Scientist: The target is a DsrE/DsrF-like family protein from Pseudomonadota.

Target sequence: MRKTLAAATLGLAALTNTPAMAEEVPRLVTIVTSPDAQTQLMSMVLTMQSMQQGAEAYMLLCGPAGDLALKDAPAPATAPQKPKGMSPQGLMQKIMAAGGTVEVCAIYLPNKGIEASALLDGVGSAKPPAVAARLLADETRIMSF

Starting binder sequence: SRAEALRRRLRLLRKFERMLEKLRKEAEEDGEPPLVVEFLQDFADGAQEQIEATEAALEEALQ

All structures and binding effects here are computed, not measured.

What's the effect of the binder mutation M19A on binding?

Colleague: Positive, by prediction. Position 19, in the binder's first helix, rests against target A98 as either methionine or alanine. A methyl group keeps the contact, so the long, flexible methionine may be more than this spot needs. The mutant becomes the parent for what follows.

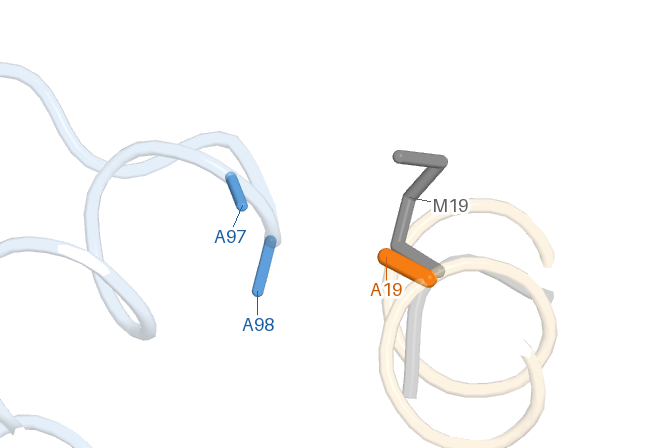
M19A beside target A97 and A98, with the old side chain gray, the new one orange and target residues blue. Each close-up shows one of several predicted models, with close polar atoms joined by dashes; the text goes by what most predictions agree on, which may be fewer bonds.

Scientist: Does F16Y make the association with the target less stable?

Colleague: Yes, the modelled association is less stable. Binder F16, in the first helix, sits among target M48, M51, Q52 and A98. Tyrosine keeps these neighbors and hydrogen-bonds to the M48 backbone, while binder E38 gains a salt bridge to target K84. Perhaps fitting a hydroxyl into this largely nonpolar site costs more than those bonds repay. The parent keeps phenylalanine.

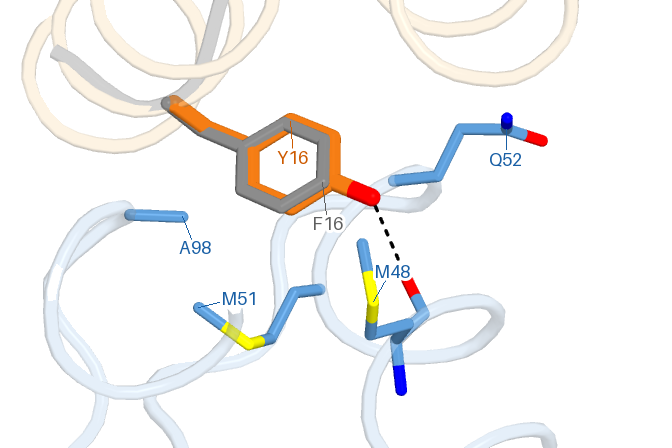
F16Y among target M48, M51, Q52 and A98.

Scientist: Should L12A together with V36F be avoided?

Colleague: Yes, predicted binding drops sharply. Binder L12 lies against target V25 and E56, whereas alanine only grazes V25 and G54. In the second helix, phenylalanine at 36 keeps valine's contact with target M86 and reaches K94. New contacts elsewhere, including a salt bridge from binder E32 to target K94, don't compensate. Lost packing at 12, crowding at 36 or both could be responsible, and neither mutation is kept.

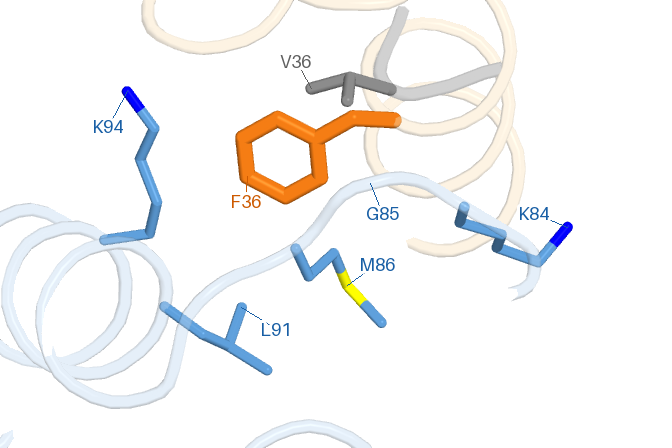
V36F near target K84, G85, M86, L91 and K94.

Scientist: Consider F43I. Does it raise, lower or preserve binding?

Colleague: It raises predicted binding greatly. Both side chains, projecting from the second helix, meet target M48, Q49 and Q52, and the backbone hydrogen bond to Q52 remains. The surroundings shift: binder F39 trades target L91 for M48, binder L20 draws away from M48, and binder E32 forms a salt bridge with target K94. The smaller, branched isoleucine may let the binder settle better against the target helix. This mutant is the new parent.

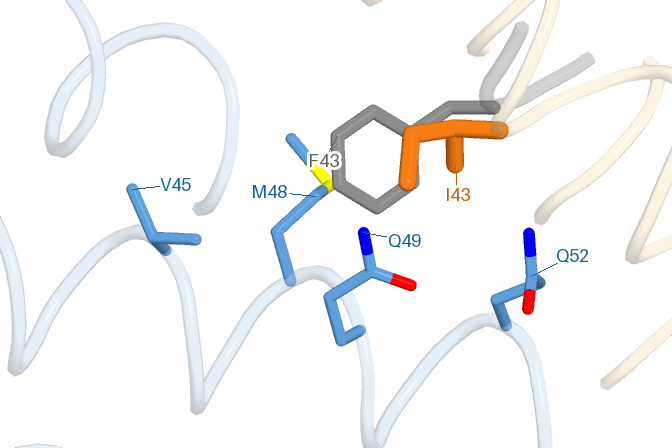
F43I facing target V45, M48, Q49 and Q52.

Scientist: What does A5V do to binding?

Colleague: Neutral is the prediction. Near the start of the first helix, alanine just brushes target E24. Valine leans on both E23 and E24, and binder R8 forms a salt bridge with E24. A little more nonpolar surface against an acidic loop seems to be worth little, so the parent stands.

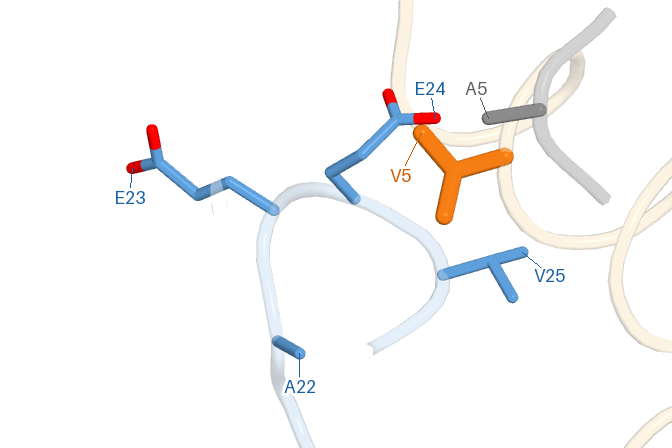
A5V beside target A22, E23, E24 and V25.

Scientist: Does combining F16Y with F39W make the complex less stable?

Colleague: Yes, its computed stability falls. Tyrosine again bonds to the backbone of target M48. Tryptophan at 39, in the second helix, keeps target M48, K84 and M86 and adds V45 and L91, while binder I43 loses target Q49. F16Y was unfavorable alone in an earlier parent and may account for this, but tryptophan's own effect isn't isolated. Both are left behind.

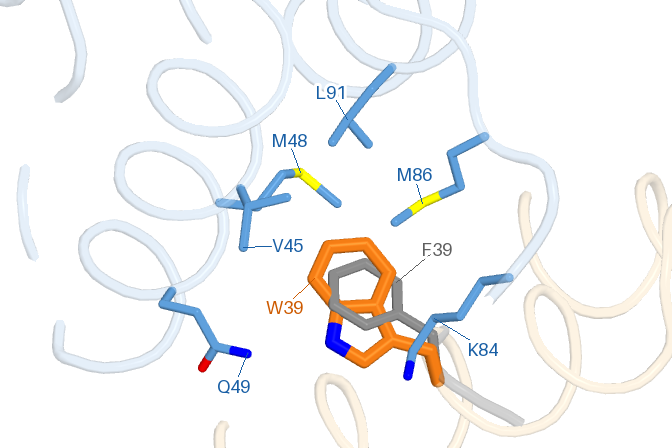
F39W with target V45, M48, Q49, K84, M86 and L91, the old binder overlaid on the new pose.

Scientist: Should the pair L20V and Q50N be avoided?

Colleague: Not necessarily; it's predicted to be neutral. Position 20, in the first helix, only skims target M48 and A98 with either residue. In the second helix, binder Q50 rests on target Q53, while the shorter asparagine instead hydrogen-bonds to the backbone of Q52. Binder R8 also pairs with target E24. It may be an even exchange, and the parent is unchanged.

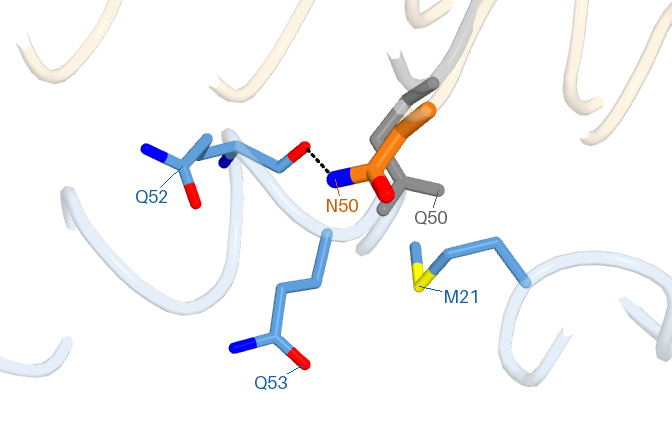
Q50N near target M21, Q52 and Q53.

Scientist: Take R8V. Is binding raised, lowered or preserved?

Colleague: Preserved, in the model. In this parent, the first helix's R8 has no lasting contact with the target. Valine reaches target V25, but that small hydrophobic contact brings no clear gain, so arginine stays.

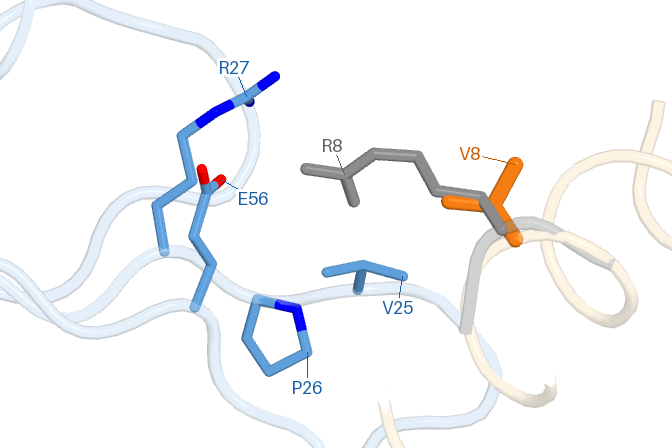
R8V near target V25, P26, R27 and E56.

Scientist: What's the effect of A47G?

Colleague: Negative, as computed. Alanine and glycine both lie at the very edge of contact with target Q52, so the contacts don't explain it. Glycine gives the backbone more freedom and may destabilize the binder's second helix here. The parent retains alanine.

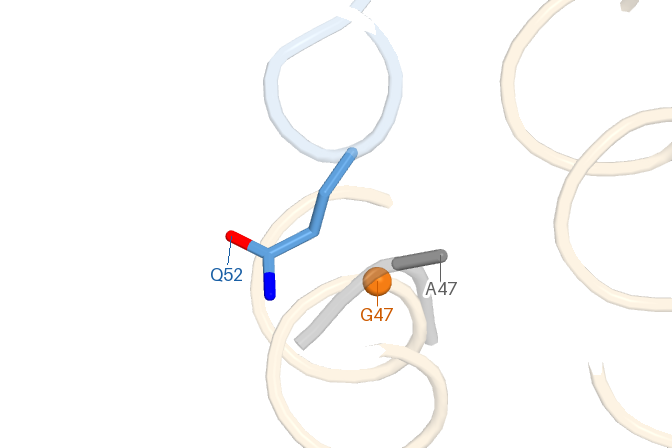
A47G beside target Q52.

Scientist: Does G46A make the association less stable?

Colleague: No, predicted stability is about the same. Glycine, in the second helix, scarcely reaches target Q52. Alanine's methyl rests against it, but the backbone hydrogen bond between binder I43 and target Q52 disappears. The gain and loss may cancel, and the mutation isn't adopted.

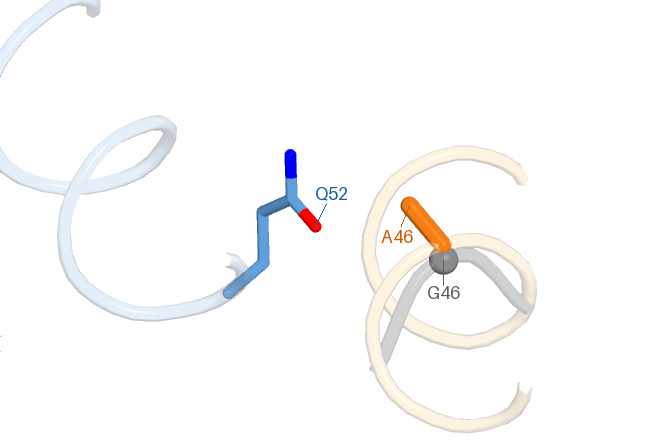
G46A beside target Q52.

Scientist: Is R8M one to avoid?

Colleague: Not necessarily; its expected effect is neutral. Like valine, methionine gives position 8 a contact with target V25 that this parent's arginine lacks. Neither a short nor a long nonpolar side chain makes much of it, and the parent stays as it is.

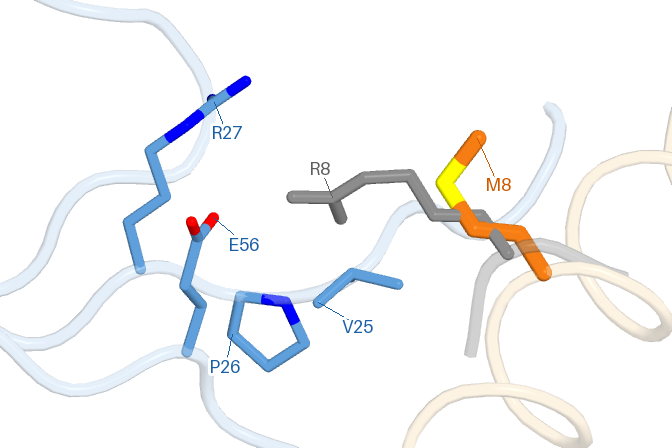
R8M near target V25, P26, R27 and E56.

Scientist: Consider L35M. Does it raise, lower or preserve binding?

Colleague: It preserves modelled binding. Leucine, near the start of the second helix, lies on target K84, and methionine extends the contact to P83. Covering more of this target loop seems to add little, so methionine isn't carried forward.

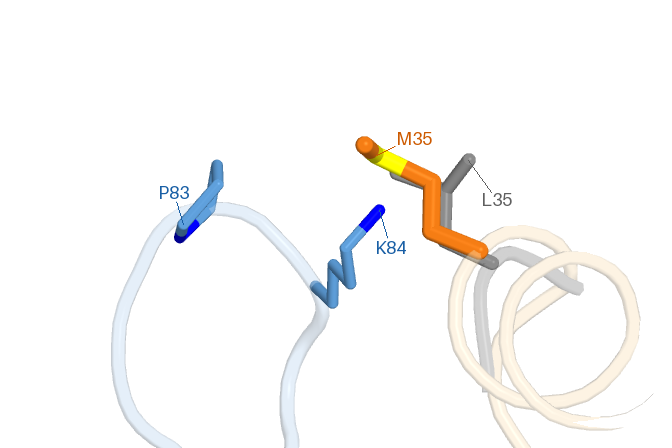
L35M against target P83 and K84.

Scientist: How would you sum up the effect of L13F on binding?

Colleague: Neutral, according to the prediction. Leucine, in the first helix, touches target G54. Phenylalanine also covers Q53, and binder L12 gains contact with target V25. However, binder R9 loses its hydrogen bond to the target Q53 backbone, binder Q50 loses Q53 too, and binder I43 loses its backbone hydrogen bond with target Q52. The ring appears to trade polar contacts for packing. Leucine remains.

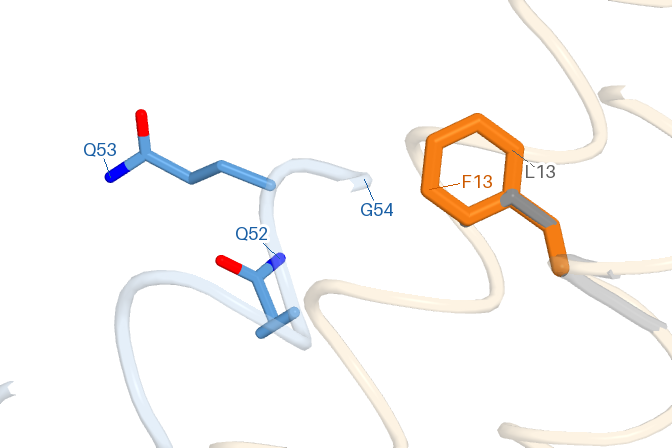
L13F with target Q52, Q53 and G54, the old binder overlaid on the new pose.

Scientist: Do E17K and L35G together make the association less stable?

Colleague: No, it's predicted to become more stable. Position 17, in the first helix, has no persistent target contact with either charge, and glycine at 35 gives up most of leucine's contact with target K84. Elsewhere, binder P33 now meets target G85, binder L20 meets target M48, and binder A5 meets target E23. Removing the leucine may let the two proteins' loops approach, or the charge reversal may help indirectly; their shares can't be separated. Both pass into the new parent.

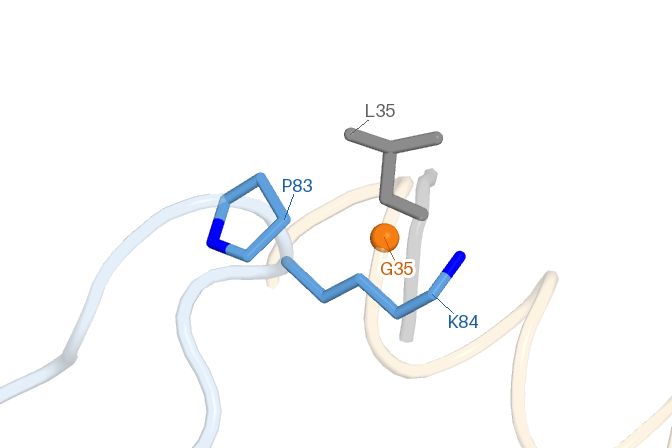
L35G beside target P83 and K84.

Scientist: Should F16W be avoided?

Colleague: Yes, computed binding falls a long way. Tryptophan touches the same target residues as phenylalanine: M48, M51, Q52 and A98. But binder L20 and I43 both lose target M48, although binder F39 gains target V45. The larger ring plausibly wedges its neighbors away. Taken with tyrosine, this suggests a site with little tolerance for added bulk or polarity. F16 stays.

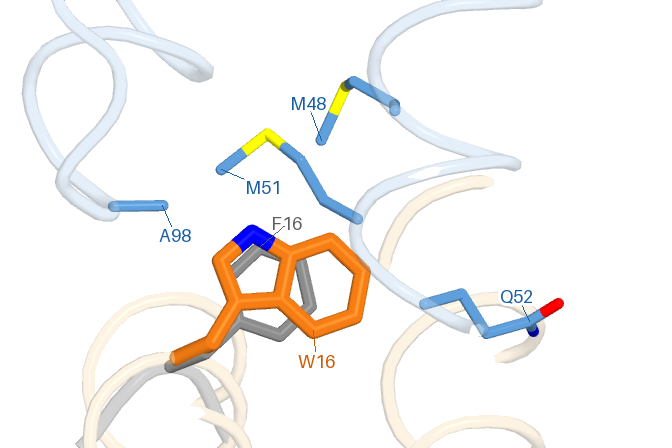
F16W among target M48, M51, Q52 and A98.

Scientist: What about L12I: does it raise, lower or preserve binding?

Colleague: It's expected to preserve it. Leucine contacts target E56 in this parent, and isoleucine contacts target V25 instead. A hydrophobic side chain of the same size seems to serve equally well with either partner. The parent keeps leucine.

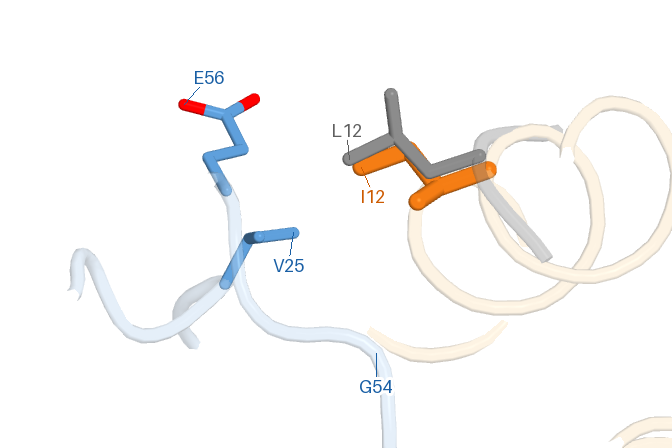
L12I near target V25, G54 and E56.

Scientist: What's the effect of R8L?

Colleague: Neutral, as modelled. Arginine already lies against target V25 in the current parent, and leucine does the same, while binder A5 slips off target E23. As with valine and methionine, position 8 seems undemanding, and the parent doesn't change.

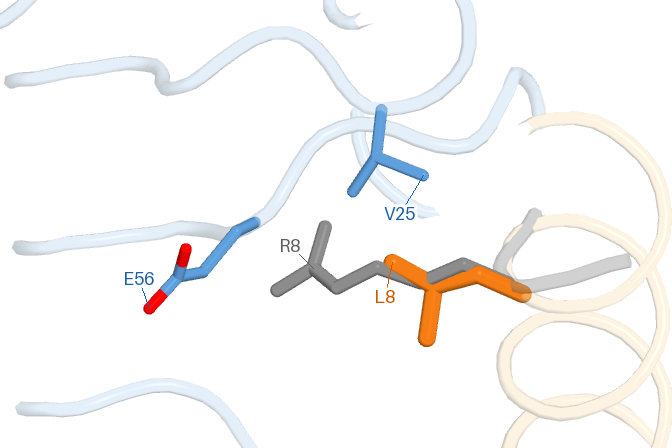
R8L near target V25 and E56.

Scientist: Does L20V with E59A make the complex less stable?

Colleague: No, computed stability is much the same. Valine gives up leucine's contact with target M48 and only grazes A98, and binder I43 stops leaning on target Q52. Position 59, late in the second helix, has no steady target contact either way. The lost contacts appear dispensable in this mutant, but neither mutation is taken up.

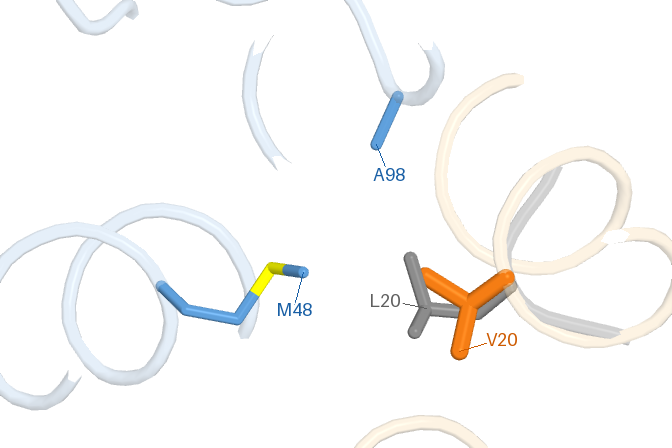
L20V near target M48 and A98.

Scientist: Should F39Y be avoided?

Colleague: Not necessarily; predicted binding holds level. Tyrosine keeps phenylalanine's contacts with target M48, K84, M86 and L91, though binder I43 loses target Q49. The hydroxyl that is unfavorable at 16 seems to be accommodated at 39, without benefit. The parent keeps phenylalanine.

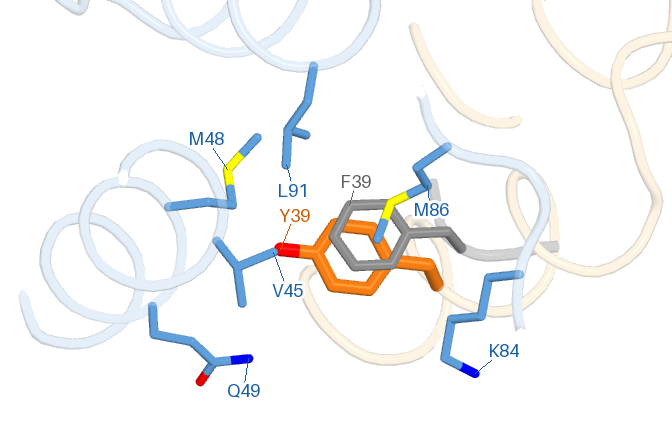
F39Y among target V45, M48, Q49, K84, M86 and L91.

Scientist: Which design comes out best overall?

Colleague: The one carrying M19A, F43I, E17K and L35G. It is predicted to bind far better than the start, and its interface is modelled with confidence.

Its sequence is: SRAEALRRRLRLLRKFKRALEKLRKEAEEDGEPPGVVEFLQDIADGAQEQIEATEAALEEALQ

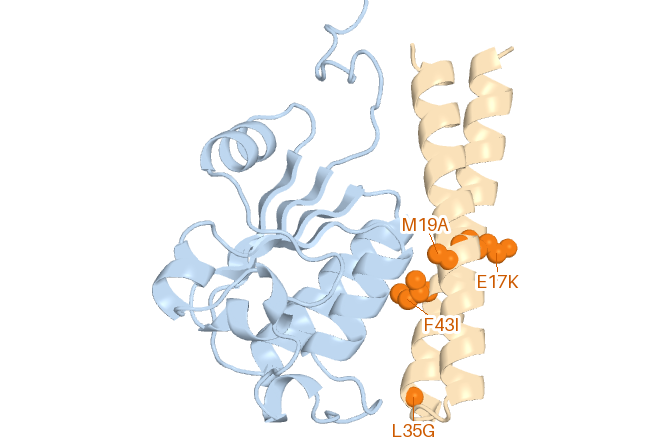
The final complex, with the target pale blue, the binder pale orange and side chains that differ from the start as orange spheres.

Scientist: So what does this target want from a binder?

Colleague: The predictions favor well-sized nonpolar side chains around target M48. That means phenylalanine at binder position 16, also touching target M51, Q52 and A98, and isoleucine over phenylalanine at 43, against target M48, Q49 and Q52. Phenylalanine or tyrosine at 39 extends the patch to target K84, M86 and L91. Alanine is preferred to methionine at 19, opposite target A98, and lysine at 17 with glycine at 35 is favored as a pair.

Around that center, the best model has salt bridges from binder E32 to target K94 and from binder E38 to target K84, plus a hydrogen bond from binder R9 to the target Q53 backbone, though none is tested alone. Position 12 accepts leucine or isoleucine, and extra contacts from 5, 8, 13 or 46 bring no clear predicted gain.

The predictions argue against tyrosine and especially tryptophan at 16, glycine at 47, and alanine at 12 combined with phenylalanine at 36. They appear to reward a good fit at the center more than added bulk or added contacts.